# A nanobody against an Acidithiobacillus SCP2 domain

The surface covered by this nanobody spans helices, strands and loops, mixing hydrophobic side chains with polar and positively charged ones. It belongs to an SCP2 sterol-binding domain-containing protein from Acidithiobacillus. All structures here, and all verdicts on whether a mutation strengthens, weakens or maintains binding, come from computation rather than measurement.

Target sequence: MERFLSIPWMEAYAAHCSADEALAAALKGFNASIEYGWLDTDYPNVYLTLVNGLPHGVTETLPKKAQLRVHASRETWMRIHQRELSGKKAFLTQQLQFRGSMLTLLKYMDPFNATFRRMGDIPANF

Starting nanobody: EVQLVESGGGLVQPGGSLRLSCTTSTSGHLVLLMGWYRQAPGKQRELVASITYDGDTVYADSMKGRFTISRDNARNTVFLEMNNLTTEDTAVYYCNAFVALSDEESEYYWGQGTQVTVSS

Co-folded model of the target and the binder:
Amino acid sequence: MERFLSIPWMEAYAAHCSADEALAAALKGFNASIEYGWLDTDYPNVYLTLVNGLPHGVTETLPKKAQLRVHASRETWMRIHQRELSGKKAFLTQQLQFRGSMLTLLKYMDPFNATFRRMGDIPANF
Amino acid sequence: EVQLVESGGGLVQPGGSLRLSCTTSTSGHLVLLMGWYRQAPGKQRELVASITYDGDTVYADSMKGRFTISRDNARNTVFLEMNNLTTEDTAVYYCNAFVALSDEESEYYWGQGTQVTVSS
Repeated sequence: MERFLSIPWMEAYAAHCSADEALAAALKGFNASIEYGWLDTDYPNVYLTLVNGLPHGVTETLPKKAQLRVHASRETWMRIHQRELSGKKAFLTQQLQFRGSMLTLLKYMDPFNATFRRMGDIPANF
Repeated sequence: EVQLVESGGGLVQPGGSLRLSCTTSTSGHLVLLMGWYRQAPGKQRELVASITYDGDTVYADSMKGRFTISRDNARNTVFLEMNNLTTEDTAVYYCNAFVALSDEESEYYWGQGTQVTVSS
């Protein structure tokens, strides 16, 4: 069982999401690096690069530019993983803090919310 | 420059009503999310309600049915209609906004707060 938002965890999570045909279709056209991080721990950020909605790499090294950056407390990530809190509700209540391209967020809001729901499919330590 | 200006707080008797408003002044930036938080003496700041540009809302459970959030996108103004107020609603109410500053940059802004006091 890997730590939440570690490289091996993120690789399994990204592979899982890309195998979902409806989700992959909804993310078609999405080209960005996403930073996933923490508000209250010193764990490193993890970066997932998507090209046309498909995973193209996972690093802990900052890519040239992370177009979307998403941070939450350890407790908030646990509640999202356990599906006690949806990504959309977490965003609306600022427990999940989004920074970056708002036009990208608006265009892909529904598939992004679905990806947060998928986090609970991959076992994790926190 | 982004500025948030709150109004509508004050003193009200239990069972009374207040309407809070907050205008986000920008240089044409999109205000994606607006909301209200409150902080009572001796407590941590808590969500009251928030609303997206498209009108999606969320309310804290204790405020459901008594409080209504709305927004006027043309004026970047968010409102909080507060009904059936009790002394437990006494707090400083803070306006909050999430603003797209550019295609690649966004940030959270807070107002200075407006006092709501419910007292007989």

Residues are numbered sequentially along each chain, without an antibody numbering scheme. Each mutant is built on and compared with the current lead, the best design so far.

## S50Y

What happens when tyrosine replaces the binder's S50, in CDR2?

Result: The mutant scores below the starting design. Serine hydrogen-bonds to the backbone of target L92, and a bulky ring may not fit there, though the mutant cannot be placed reliably enough to tell.

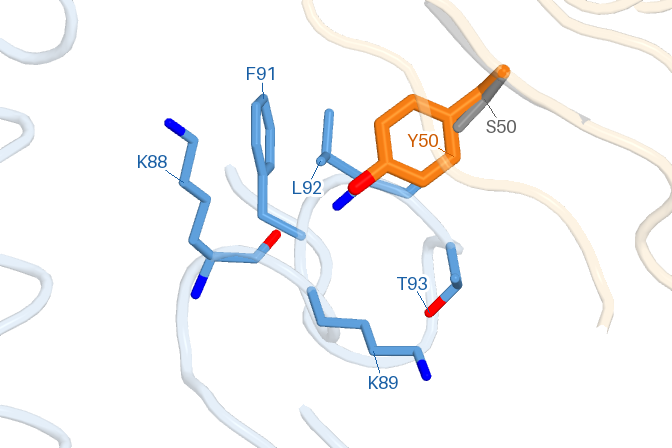
S50Y laid onto the earlier design's pose near target L92 and T93, with the old side chain gray, the new one orange and target residues blue. In every panel, a dashed line is a polar contact in that particular model; the description keeps to bonds found in a majority of the models.

## S106D

How does aspartate fare at binder position 106, in CDR3?

Result: Predicted binding is weaker. Serine hydrogen-bonds to the backbone of target G100 and rests against target M102. The mutant's pose is uncertain, but a carboxylate plausibly suits this close, partly hydrophobic spot poorly.

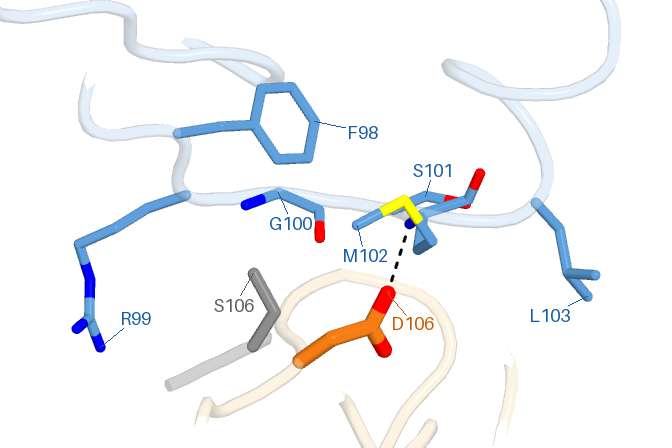
S106D beside target G100, S101 and M102.

## D103S

What does swapping the binder's CDR3 D103 for serine do?

Result: The mutation is predicted to be harmless, but is not kept. D103 bonds to target S101 through its own backbone, which any such swap could preserve, although no dependable pose confirms this.

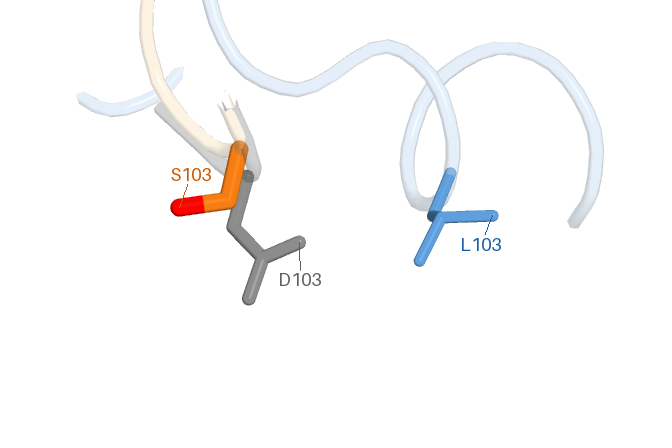
D103S near target L103.

## N96R

What if the binder's N96, at the base of CDR3, becomes arginine?

Result: It underperforms in silico. Asparagine hydrogen-bonds to target Q94. Arginine may be too long for that role, but its placement is unresolved.

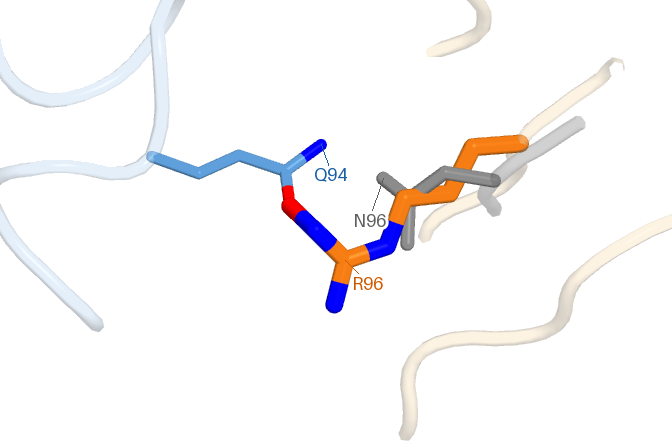
N96R beside target Q94.

## S50R

How does arginine do in place of the binder's S50?

Result: S50R is predicted to be harmful and yields no trustworthy pose. Like tyrosine, arginine is much larger than serine, suggesting that the bond to the target's L92 backbone calls for a small residue.

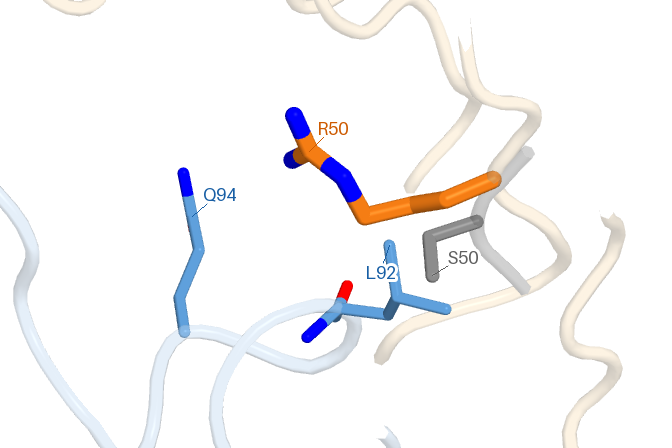
S50R near target L92 and Q94.

## N96P and F98M

What comes of pairing proline at 96 with methionine at 98 in the binder's CDR3?

Result: The pair scores below the current lead, with an uncertain pose. Proline cannot reproduce asparagine's side-chain bond to target Q94, while methionine replaces a ring touching target F91, F98 and M102. Either could be responsible.

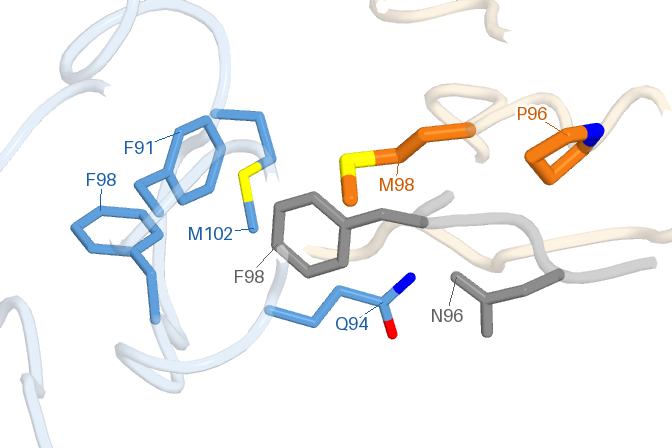
N96P and F98M near target F91, Q94, F98 and M102.

## L33A

What follows from trimming the binder's CDR1 L33 to alanine?

Result: Predicted binding is about the same, and leucine stays. Its contact with target L92 may contribute little here, though the mutant's own contacts are unclear.

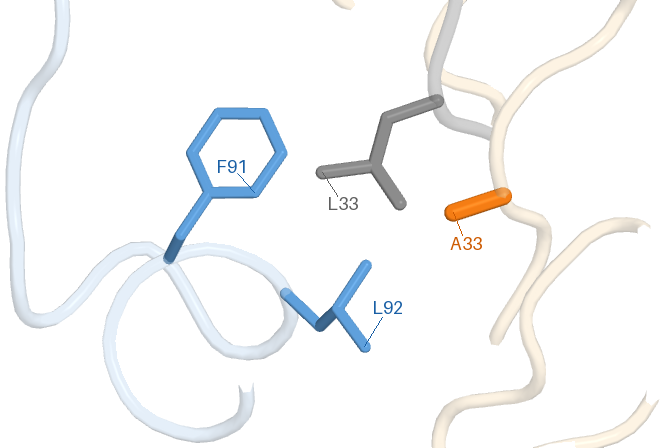
L33A beside target F91 and L92.

## T52L

What does leucine do in place of the binder's CDR2 T52?

Result: The mutant outperforms the starting design in silico and becomes the current lead. Both side chains touch target L92, so the gain involves no new partner. The larger, wholly nonpolar leucine probably covers this helical patch better.

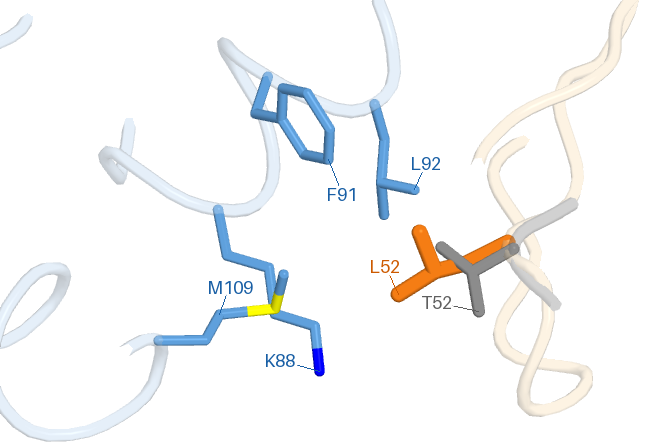
T52L near target K88, F91, L92 and M109.

## E105D

What happens when the binder's CDR3 E105 is shortened to aspartate?

Result: It scores level with the current lead, which is retained. Glutamate forms a salt bridge with target R69, whereas aspartate only grazes target R69 and G100. That bridge appears dispensable.

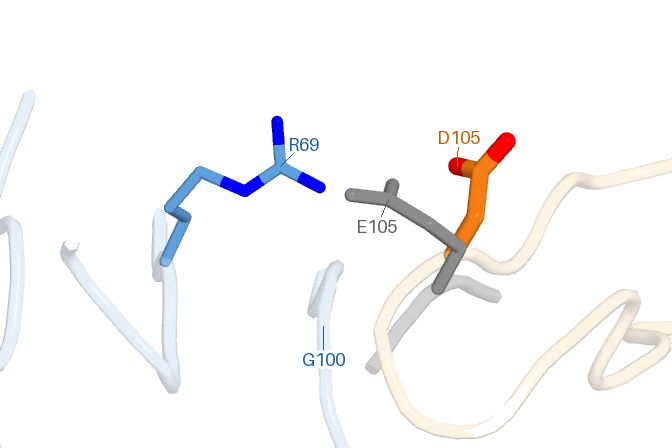
E105D near target R69 and G100.

## V99E and Y108F

How do glutamate at 99 and phenylalanine at 108 fare together in the binder's CDR3?

Result: Predicted binding weakens. Valine has no consistent target contact, and glutamate merely brushes target M102. Y108 lies against target Q94, Q97 and R99 and hydrogen-bonds to the target's F98 backbone. Phenylalanine, lacking the hydroxyl, loses that bond and touches target F91 and Q94.

Binder L30 and L32 gain hydrophobic contacts, while binder V58, A100 and E104 each lose a contact. The missing hydrogen bond is a plausible cause, but neither mutation is tested alone.

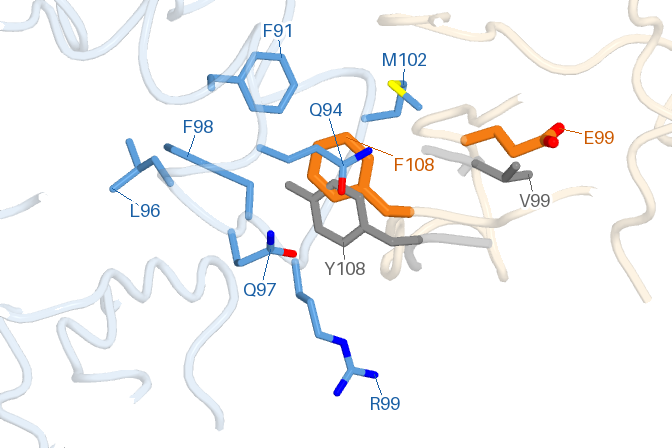
V99E and Y108F near target F91, Q94, Q97, F98, R99 and M102.

## F98L

What if the binder's F98 becomes leucine?

Result: The mutant scores far above the current lead and replaces it. Leucine keeps the ring's contacts with target F91 and M102 but gives up target F98, and binder L52 now reaches target F91. A smaller hydrophobic side chain may let the neighbouring surfaces settle closer.

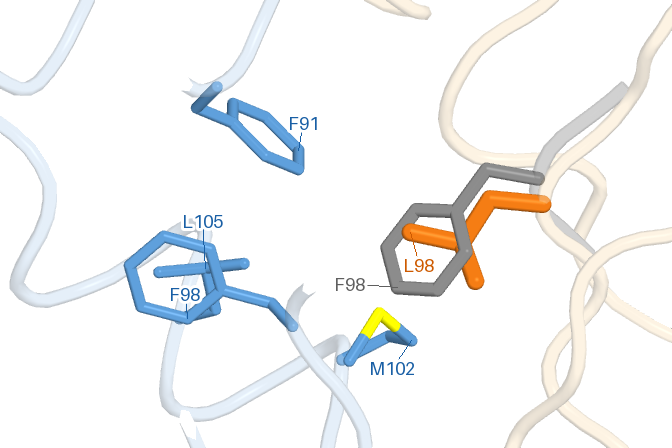
F98L among target F91, F98, M102 and L105.

## D103E

What does lengthening the binder's D103 to glutamate change?

Result: The mutation is predicted to be neutral and is not adopted. The backbone hydrogen bond to target S101 persists. Together with the serine mutant, this suggests that the side chain matters little.

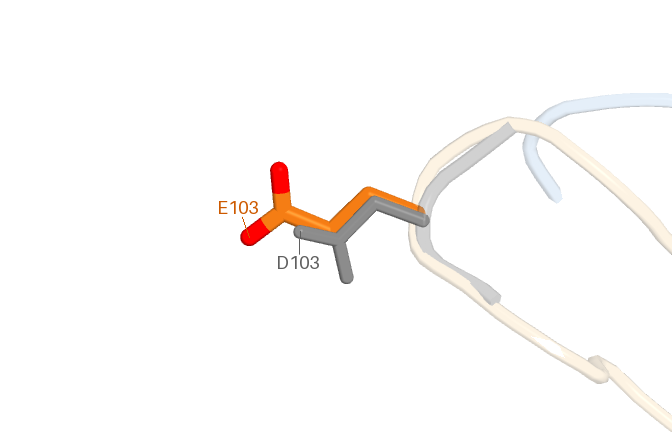
D103E, with no target residue close enough to be drawn.

## S106T

How does threonine compare with serine at binder position 106?

Result: Threonine underperforms in silico. It keeps the bond to the target's G100 backbone but no longer rests on target M102. Binder L98 also loses target M102, and binder D103 loses its bond to target S101. The extra methyl may displace the loop, consistent with a site too tight for aspartate as well.

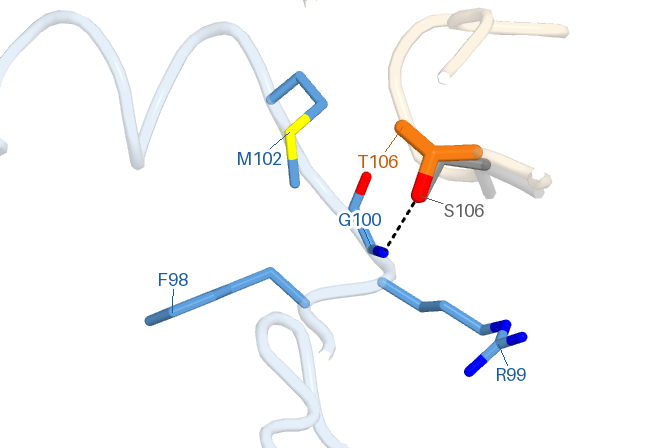
S106T near target R99, G100 and M102.

## L33V and L52S

What happens with valine at binder position 33 and serine at 52?

Result: Predicted binding is far weaker. Valine preserves L33's contacts with target F91 and L92. Serine scarcely reaches target L92, whereas L52 by now covers target F91, L92 and M109. Binder L98 also loses target M102. Position 52 is the likelier culprit, given the earlier tolerance of alanine at 33, but the pair does not isolate it.

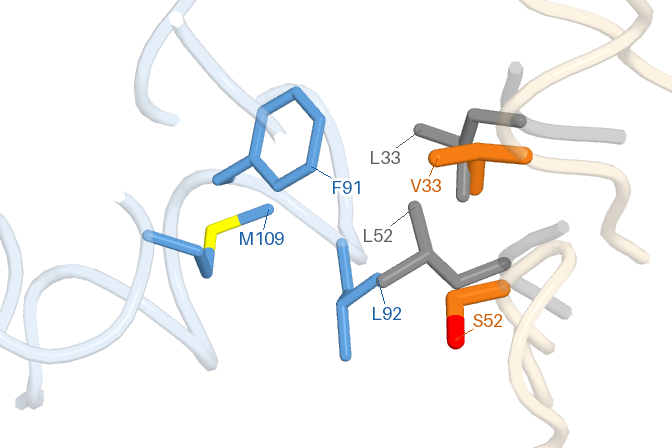
L33V and L52S near target F91, L92 and M109.

## L32I and N96S

How does the binder fare with isoleucine at 32, in CDR1, and serine at 96?

Result: The pair is predicted to be helpful, and both mutations enter the current lead. Isoleucine keeps leucine's contacts with target M102 and L106 but drops target F91. Serine restores a hydrogen bond to target Q94, which N96 now hardly contacts, and binder Y53 gains target L106. The renewed bond and added packing may both help, but the credit cannot be divided.

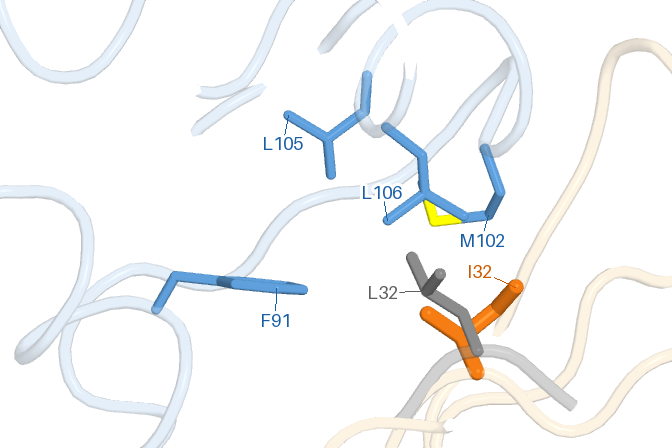
L32I near target F91, M102, L105 and L106.

## L98Y

What does tyrosine do in place of the binder's L98?

Result: The mutant scores far below the current lead. Tyrosine keeps target F91 and M102 and adds both packing and a hydrogen bond at target F98, on its backbone in the latter case. However, binder L33 and L52 both lose target F91. As with phenylalanine, an aromatic ring seems to cost its neighbours more than it contributes.

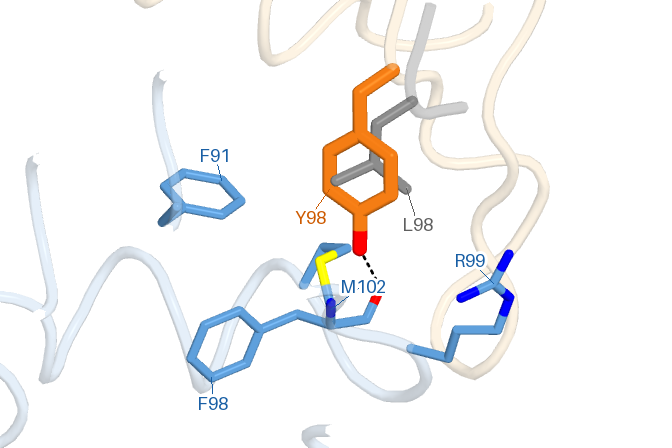
L98Y among target F91, F98, R99 and M102.

## What does this target want from a binder?

The best design carries L32I, T52L, N96S and F98L. It scores far above the start, and its interface is predicted with confidence.

Its sequence: EVQLVESGGGLVQPGGSLRLSCTTSTSGHLVILMGWYRQAPGKQRELVASILYDGDTVYADSMKGRFTISRDNARNTVFLEMNNLTTEDTAVYYCSALVALSDEESEYYWGQGTQVTVSS

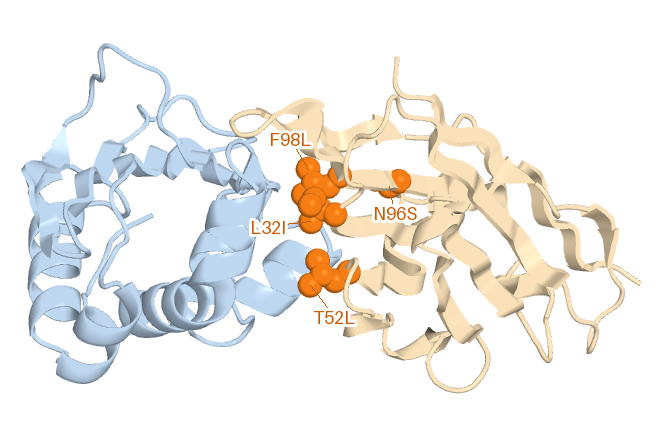
The whole final complex, with the target pale blue, the binder pale orange and side chains that differ from the start as orange spheres.

The predictions favor aliphatic side chains over the helical patch formed by target F91, L92, M102, L106 and M109. Leucines at binder positions 52 and 98 have the clearest support, with binder I32, L33 and Y53 covering more of the patch.

Around it, they favor compact hydrogen-bonding residues: binder S50 against the target's L92 backbone, S106 against its G100 backbone and, less certainly, S96 against its Q94. Binder Y108 is worth keeping for its bond to the target's F98 backbone, though that evidence comes from a double mutant.

Acidic binder residues meet the target's positive charges, with D56 opposite K88, E105 opposite K65 and R69, and E107 opposite R99. Only E105 is varied, and it tolerates aspartate. Binder position 103 is also permissive.

The predictions argue against aromatic rings at binder position 98, bulky residues at 50, arginine at 96, small polar residues at 52 and even modest enlargement at 106.